# Design review: a nanobody against an Acinetobacter DUF4377 protein

Target, the DUF4377 domain-containing protein from Acinetobacter: MLKQIVALSFSLVITSHLMAQSTAPQAHYETIFMEIAPQKRVCHGIGVTECLQYKKFVFDENGQKIYKNSAWYNLYTPIEGYEHNPTRQATLRIKSYSVKNPPADSSSVRYVLEKQI

Starting nanobody, numbered sequentially along the chain: QVQLQQSGGGLVQAGGSLRLSCAASGRSFSDLAFGWFRQAPGKEREFVGGIKARTGATTYADSVRGRFTISRDDAKATVYLQMNSLKPEDTAVYYCATGEDGPLGIDEGDYEIWGQGTQVTVSS

Here is the predicted structure of the unmutated complex.
Amino acid sequence: MLKQIVALSFSLVITSHLMAQSTAPQAHYETIFMEIAPQKRVCHGIGVTECLQYKKFVFDENGQKIYKNSAWYNLYTPIEGYEHNPTRQATLRIKSYSVKNPPADSSSVRYVLEKQI
Amino acid sequence: QVQLQQSGGGLVQAGGSLRLSCAASGRSFSDLAFGWFRQAPGKEREFVGGIKARTGATTYADSVRGRFTISRDDAKATVYLQMNSLKPEDTAVYYCATGEDGPLGIDEGDYEIWGQGTQVTVSS
């Protein structure tokens, strides 16, 4: 067990694997907000799969949500750092980066979770 | 925010041609995927075809393949639906739609932003 505690202090060494991920995101991004529905739906973008359902919104000057769309939409782009909880709706602040020259079957954006509200 | 403005519909005789336009504004055109949908009276809205603005890659529903062509004009940020060999069954309201997220899909839920609709009527 003490030999495996060296592996737990290796959380600092696991941090060195995170240092390999420390390549900074692109400097240019747009802040966006999404609500994520608890339930996924079947979707047909790259074949049959299950998609998170989202709505985009903005906050007005008084801090009220103004939705850009009234319906739920299929999300194909993963949100890095978000772990979905199917028992509740989530409200997310997201950094959206444009992906230069994405592969033909890949998204033109990259989503990184900034904060779960 | 992307906005879509449609134009080009109307009345045409069977066998004729029309070109619909869908002009995008606000966001980088090359990041968008565009879909065309149609809704005939009393029918559900159906996918017609789509185009990825970056690559020009297209897809079409079987019912229109070989008769309809989707193209783009990057300078005008505009997508076109060229409709040839029109049939009375092509009569519908035609919608363009766009989204920045993901593949060129056939589901309405794949597209966030929709144009206002353009009536196409094909007389026999």
């Amino acid at each position: 067990m003490l030999k495996q505690i060296v592996a737990l202090s290796f959380s600092l060494v696991i941090t060195s694997h995170l240092m390999a991920q420390s390549t900074a995101p692109q400097a240019h991004y747009e802040t966006i907000f999404m609500e994520i529905a608890p339930q996924k739906r079947v979707c047909h973008g790259i074949g049959v799969t299950e998609c998170l359902q989202y709505k985009k919104f903005v906050f007005d000057e008084n801090g009220q949500k103004i939705y850009k769309n009234s319906a739920w939409y299929n999300l194909y782009t993963p949100i890095e750092g978000y772990e979905h909880n199917p028992t509740r709706q989530a409200t997310l602040r997201i950094k959206s980066y444009s992906v230069k020259n994405p592969p033909a079957d890949s998204s033109s954006v990259r989503y990184v979770l900034e904060k779960q509200i | 925010q992307v906005q879509l403005q449609q134009s080009g519909g109307g009345l045409v005789q069977a066998g004729g041609s029309l070109r619909l336009s869908c002009a995008a504004s606000g966001r980088s055109f090359s990041d968008l995927a565009f879909g065309w949908f149609r809704q005939a009276p009393g029918k559900e809205r159906e996918f017609v075809g789509g185009i990825k603005a970056r690559t020009g890659a297209t897809t079409y529903a079987d019912s229109v393949r070989g008769r309809f062509t989707i193209s783009r004009d990057d300078a005008k940020a505009t997508v076109y639906l060229q409709m040839n060999s029109l049939k009375p069954e092509d009569t519908a309201v035609y919608y363009c739609a766009t989204g920045e997220d993901g593949p060129l899909g056939i589901d309405e839920g794949d597209y966030e932003i929709w144009g206002q609709g353009t009536q196409v009527t094909v007389s026999s």

Every structure and binding effect described here was predicted by computation, not measured.

## Trial 1: S28T

S28T added a methyl group to a CDR1 serine that had no consistent contact with the target. The binder carrying it was predicted to bind about as well as the starting nanobody, which remained the working design. The variant could not be placed reliably, but the result fit a position outside the interface.

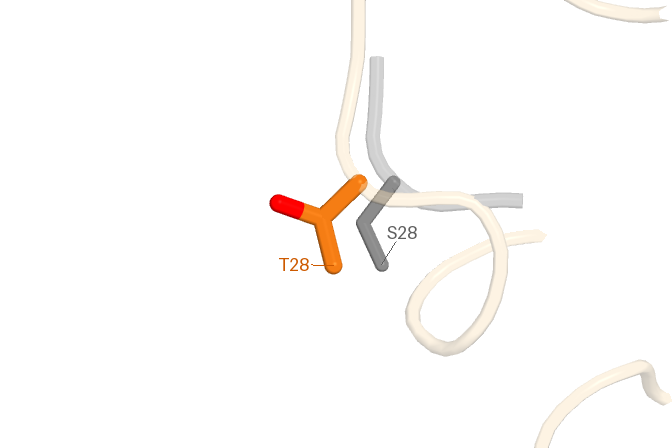
S28T, with no target residue near enough to draw; close-ups show old side chains in gray, new ones in orange and target residues in blue. Only one of the repeated predictions is pictured each time, with dashes for its possible hydrogen bonds; some don't hold up in repeat predictions, and the text doesn't count them.

## Trial 2: E112N

E112N shortened and neutralized a CDR3 glutamate that hydrogen-bonded to target Y54, formed a salt bridge with K56 and lay against both. Its backbone also bonded to target N69. With E112N in place, the binder was predicted to underperform the working design. Its pose was uncertain, but asparagine cannot form a salt bridge, a likely cost.

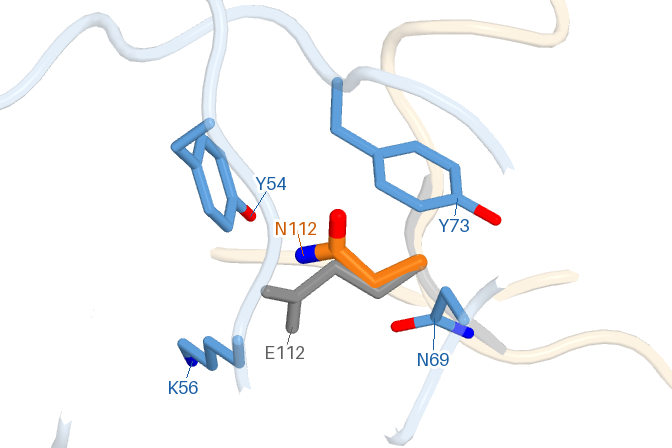
E112N overlaid on the earlier pose, with target Y54, K56, N69 and Y73.

## Trial 3: D101G

D101G removed a CDR3 side chain from a residue that only grazed target S107. Put simply, the mutation made the binder stick more tightly in the prediction, and it entered the working design. G101 formed a backbone-to-backbone hydrogen bond with target S108, while binder K52 lost its bond to the backbone of target A104. Glycine's flexibility may have helped this version of the loop approach the target.

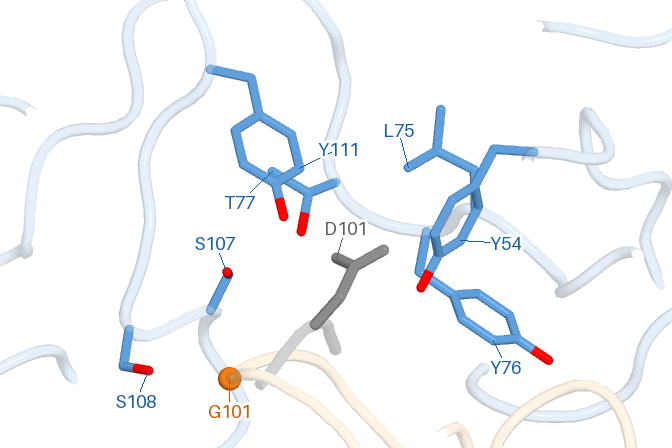
D101G among target residues including Y76, T77, S107 and S108.

## Trial 4: D110F

D110F replaced a CDR3 aspartate that hydrogen-bonded to target N74 and Y76 and rested against the latter. The mutation left the nanobody a far weaker predicted binder than the working design. No dependable pose emerged. Phenylalanine lacks the carboxylate's hydrogen-bond acceptors, and its ring may also have been too bulky here.

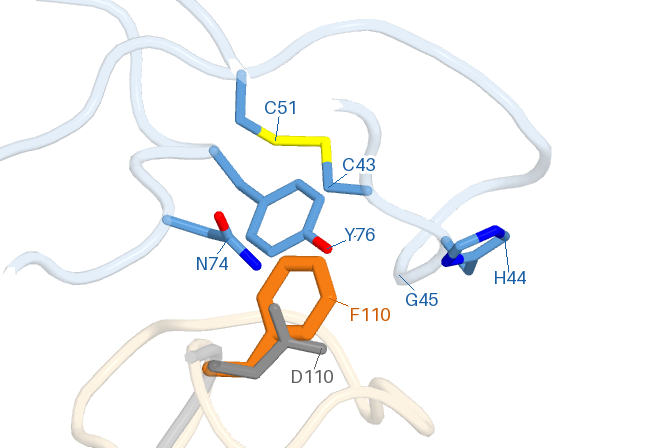
D110F overlaid on the earlier pose, near target H44, N74 and Y76.

## Trial 5: E112D

E112D kept the charge but shortened the binder side chain that now hydrogen-bonded to target Y54, lay against Y54 and Y73, and paired with K56. The binder carrying it was predicted to roughly match the working design, and the mutation was not kept. It adopted a different pose, with D112 merely brushing target K68, so the tie did not show that aspartate could do the glutamate's job.

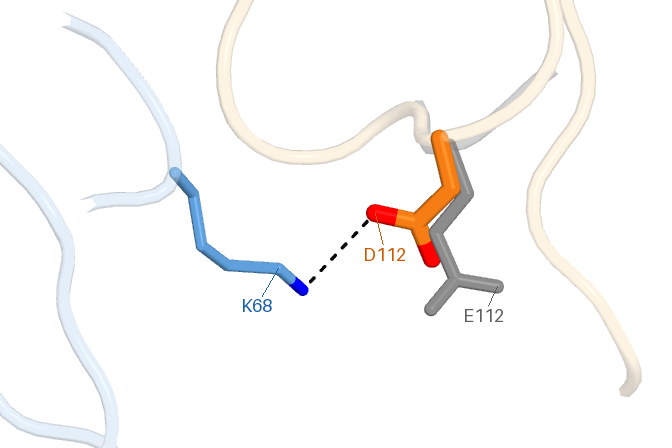
E112D beside target K68, with the old binder overlaid on the new pose.

## Trial 6: R54L+T55S+D107E

R54L+T55S+D107E altered both CDR2 and CDR3. R54 had rested on target P102 and bonded to the S106 backbone, T55 had touched target A104, and D107 had lain against target H44, hydrogen-bonding to its side chain and backbone. With these mutations in place, the binder was predicted to fall far below the working design. The complex could not be modelled with confidence. Losing arginine's hydrogen bond or lengthening the acid at 107 could have hurt, but the effects were not separable.

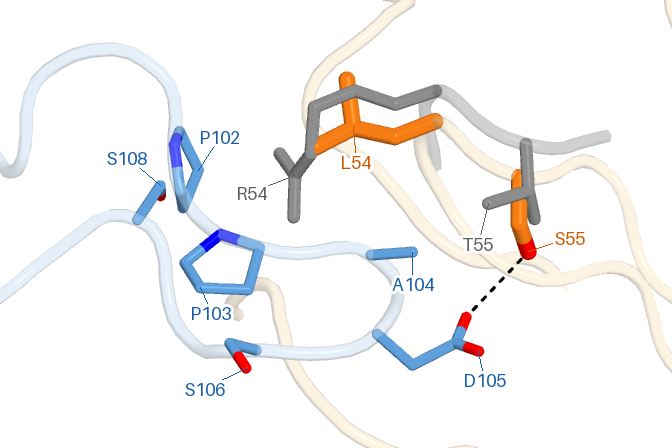
R54L and T55S near target P102, A104, S106 and S108.

## Trial 7: D31Y+R54L+L104H

D31Y+R54L+L104H changed a residue in each CDR. D31 had leaned on target S108, R54 had engaged target P102 and S106, and L104 had no regular partner. Together, the mutations made the binder stick less tightly than the working design in the prediction.

In a shifted pose, Y31 and L54 made no lasting contact. H104 met target H44 and bonded to the G45 backbone, and binder D107 gained contacts with target C43 and Y76. However, binder E100 lost its salt bridge to target K56, and binder P103 and E112 lost their packing against target I46 and Y54, respectively. The losses apparently outweighed the gains, though no single mutation could be blamed.

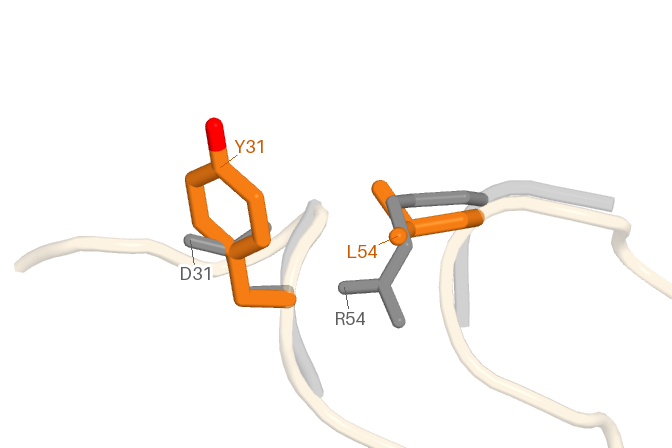
R54L and D31Y, with the old binder overlaid on the new pose and no target residue near enough to draw.

## Trial 8: L104T

L104T put a smaller, polar residue at a CDR3 position with no persistent target contact. It left the nanobody a much weaker predicted binder than the working design. The pose was unresolved, and the contacts did not explain the drop. The leucine may have supported the loop's own shape.

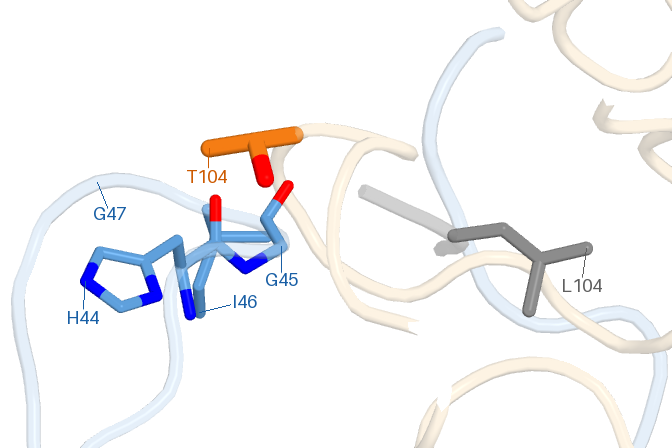
L104T overlaid on the earlier pose, with target H44, G45, I46 and G47.

## Trial 9: A57S+G101D+E112D

A57S+G101D+E112D changed a CDR2 alanine with no stable contact, the glycine bonded to target S108, and the glutamate engaging target Y54, K56 and Y73. The binder carrying this set was predicted to underperform the working design by a wide margin. It could not be positioned reliably. Undoing the helpful D101G may have contributed, but the trial did not isolate that change.

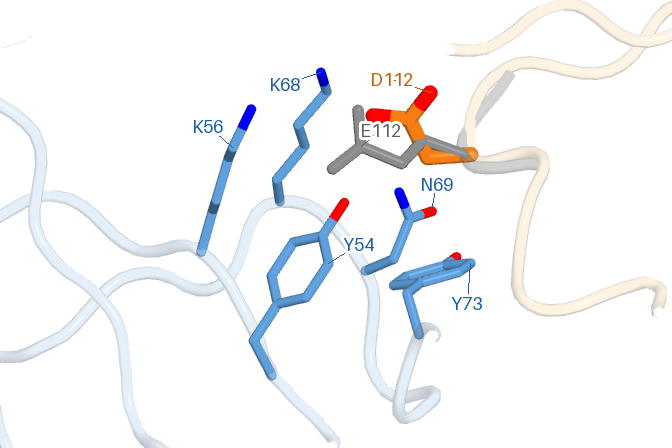
E112D overlaid on the earlier pose, near target Y54, K56 and Y73.

## Trial 10: D31E+D107L+Y111W

D31E+D107L+Y111W replaced binder residues that respectively rested on target S108, hydrogen-bonded to H44 and skimmed Y73. With these mutations in place, predicted binding fell far short of the working design. No trustworthy pose was found. Leucine's side chain cannot hydrogen-bond to target H44, making D107L a plausible but unproven cause.

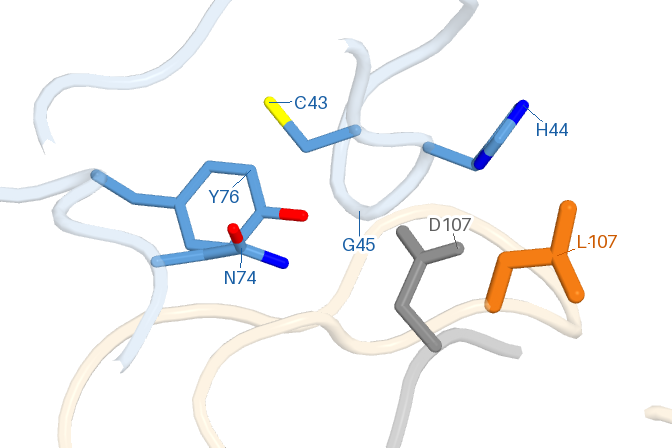
D107L overlaid on the earlier pose, near target H44, N74 and Y76.

## Trial 11: R54W

R54W replaced the CDR2 arginine that lay against target P102 and bonded to the S106 backbone. Put simply, it made the binder stick far less tightly than the working design in the prediction. The new contacts were uncertain. Although aromatic rings often stack well on proline, rigid tryptophan probably could not reproduce arginine's flexible reach to a backbone carbonyl.

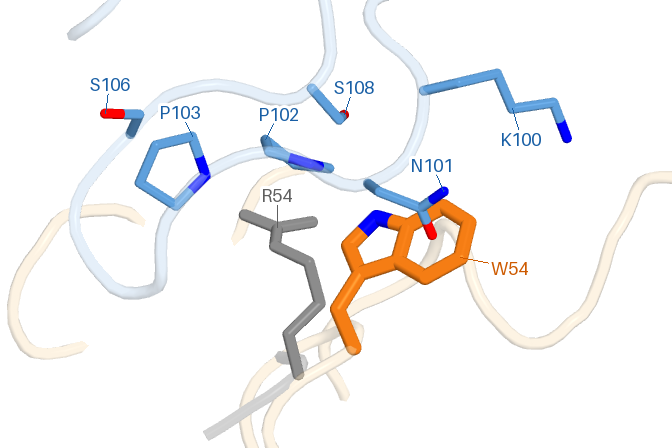
R54W near target P102, P103, S106 and S108.

## Trial 12: I106M

I106M exchanged a branched CDR3 side chain, only lightly touching target H44, for a more flexible one. It left the nanobody a weaker predicted binder than the working design. With no clear pose, the contacts offered no explanation, though isoleucine may have braced the loop.

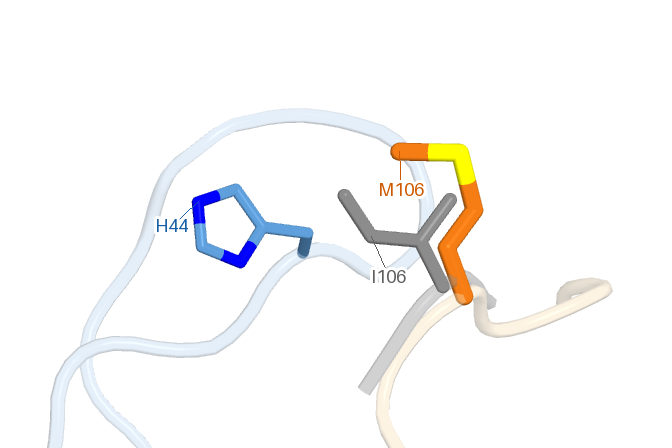
I106M beside target H44.

## Trial 13: G109N

G109N added a side chain to a CDR3 glycine whose backbone hydrogen-bonded to that of target N74. The binder carrying it was predicted to outperform the working design, which became D101G+G109N. N109 preserved the existing bond and also bonded to the backbone of target W72. The small amide probably helped by fastening CDR3 more fully along this target loop.

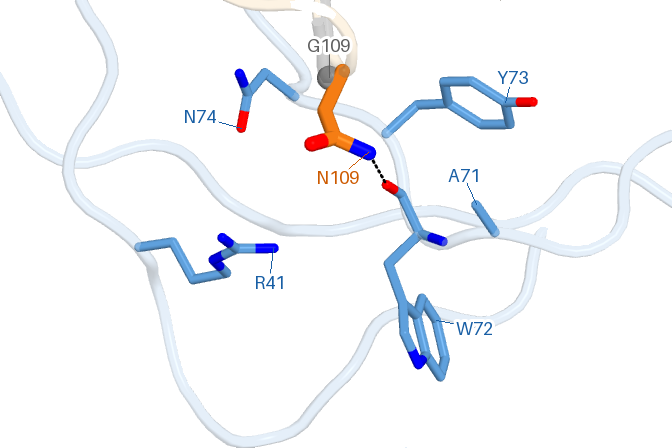
G109N with target R41, A71, W72, Y73 and N74.

## Trial 14: E112D

E112D was tried again, now alongside N109. Binder E112 had contacted target Y54, K56 and Y73, and its backbone had bonded to N69. With E112D in place, the binder was predicted to underperform the working design badly.

D112 retained only its packing against target Y73. Binder L104 gained contact with target H44, but E100 lost its salt bridge to target K56, and G101 its bond to target S108. In this loop the shorter acid seemingly could not reach its partners. The contrast with trial 5 suggested that its effect depended on the surrounding sequence.

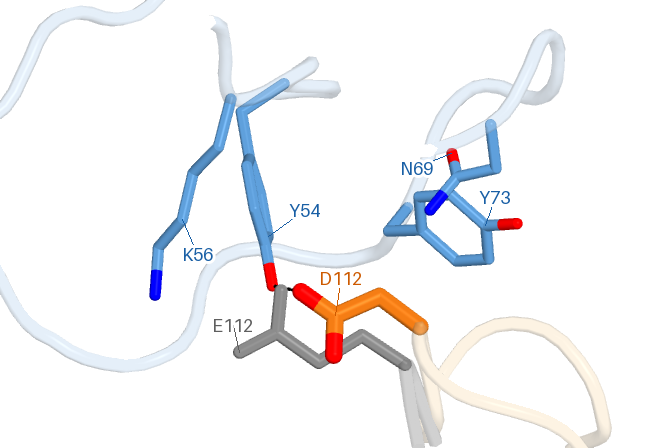
E112D with target Y54, K56, N69 and Y73.

## Trial 15: D31S

D31S trimmed and neutralized the CDR1 residue resting on target S108. It made the binder stick less tightly than the working design in the prediction. S31 scarcely reached that serine, and binder R54 lost its bond to the backbone of target S106. The aspartate may have helped to orient the arginine as well as touching the target.

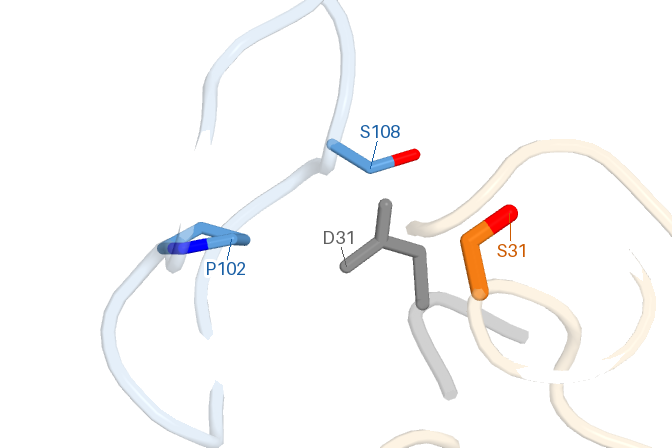
D31S with target P102 and S108.

## Trial 16: P103A+Y111A+E112D

P103A+Y111A+E112D shrank three CDR3 residues. P103 had sat against target I46 and Y76, Y111 had grazed target Y73, and E112 had engaged target Y54, K56, N69 and Y73. The set left the nanobody a far weaker predicted binder than the working design. In a different pose, A103 and D112 both lay against target Y73, D112 also hydrogen-bonded to it, and A111 had no regular partner. Removing so much bulk may have reshaped the loop.

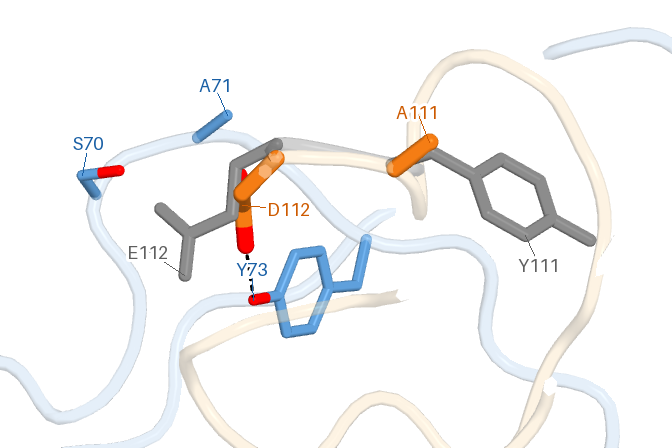
E112D and Y111A near target S70, A71 and Y73, with the old binder overlaid on the new pose.

## Trial 17: E112I

E112I put a hydrophobic residue in place of the binder glutamate that bonded to target Y54, K56 and N69 and touched Y73. The binder carrying it was predicted to bind far more weakly than the working design. Its placement was uncertain. Any packing against the tyrosines probably could not repay the loss of the carboxylate's hydrogen bond and salt bridge.

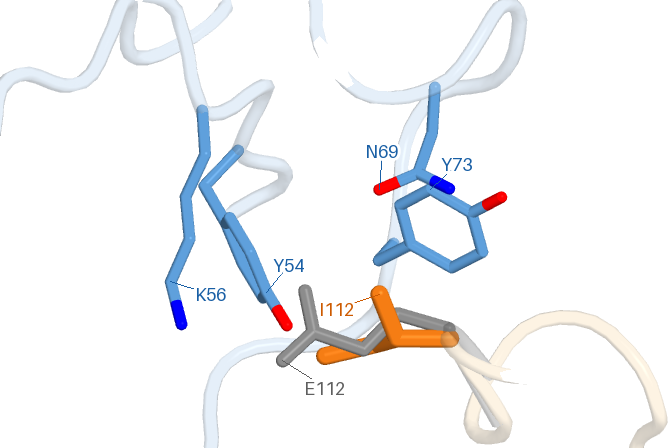
E112I overlaid on the earlier pose, with target Y54, K56, N69 and Y73.

## Trial 18: G101D+P103L+E112D

G101D+P103L+E112D changed the CDR3 glycine bonded to target S108, the proline against target I46 and Y76, and the glutamate at target Y54, K56, N69 and Y73. With these mutations in place, the binder was predicted to outperform the working design, and all three were kept.

D101 preserved the backbone bond to target S108, so glycine was not required for it. L103 nestled against target Y76, S106 and S107, and D112 held the Y54, K56 and Y73 contacts, though not N69. Binder R54 and the D31 backbone gained hydrogen bonds to target S108, while D31 and T55 lost their packing, and binder E100 came close to the like-charged target E30.

Replacing the rigid proline may have let CDR3 accommodate both aspartates, which had fared poorly alongside A57S in trial 9. P103L was never tried alone, however, so the gain belonged to the combination.

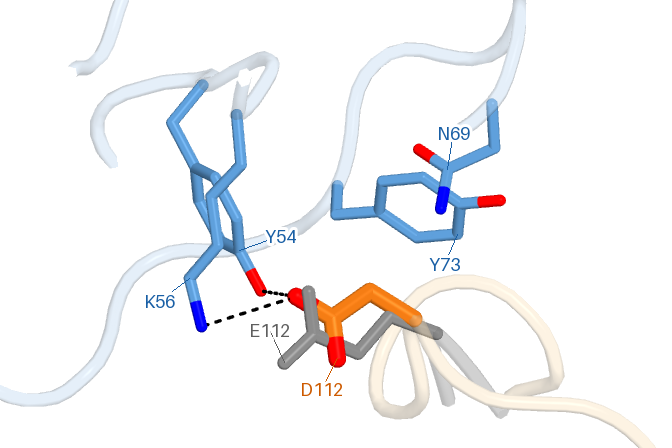
E112D among target Y54, K56, N69 and Y73.

## The resulting design and what the predictions favored

The best design came from trial 18 and carried P103L+G109N+E112D, with position 101 back at its original aspartate. It was predicted to bind far better than the starting nanobody, with moderate confidence in the modelled interface.

Final sequence: QVQLQQSGGGLVQAGGSLRLSCAASGRSFSDLAFGWFRQAPGKEREFVGGIKARTGATTYADSVRGRFTISRDDAKATVYLQMNSLKPEDTAVYYCATGEDGLLGIDENDYDIWGQGTQVTVSS

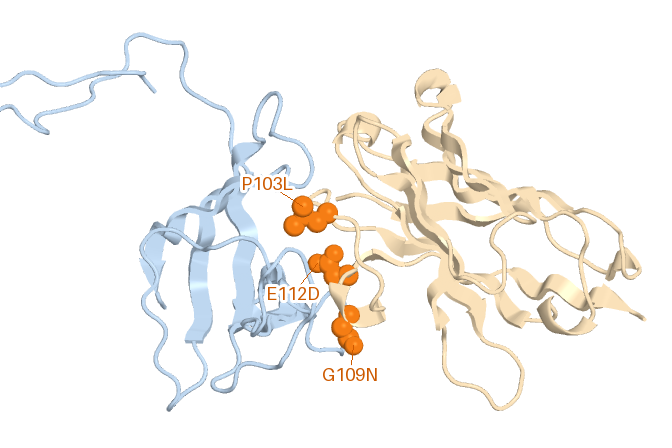
The final complex, with the target in pale blue, the binder in pale orange and side chains that differ from the start as orange spheres.

The predictions favored an acidic CDR3 as the core of the interface. Binder E100 and an acid at 112 paired with target K56, the latter also engaging Y54 and Y73, while D110 bonded to target N74 and Y76. Asparagine at 109 suited the target backbone at W72 and N74. With proline at binder 103, glutamate was the safer choice at 112; aspartate featured in a gain only alongside L103 and D101.

Along the target loop from P102 to S108, the predictions favored keeping binder D31 and R54. In the final model, binder K52 also formed a salt bridge with target D105, the backbone at 101 bonded to target S108, and L103 supplied hydrophobic packing.

They disfavored uncharged replacements at binder 112, bulky aromatics at 54 and 110, and serine at 31. L104 and I106 were best left alone despite their scant contacts. D107 also looked worth keeping, though it was only ever changed together with other residues.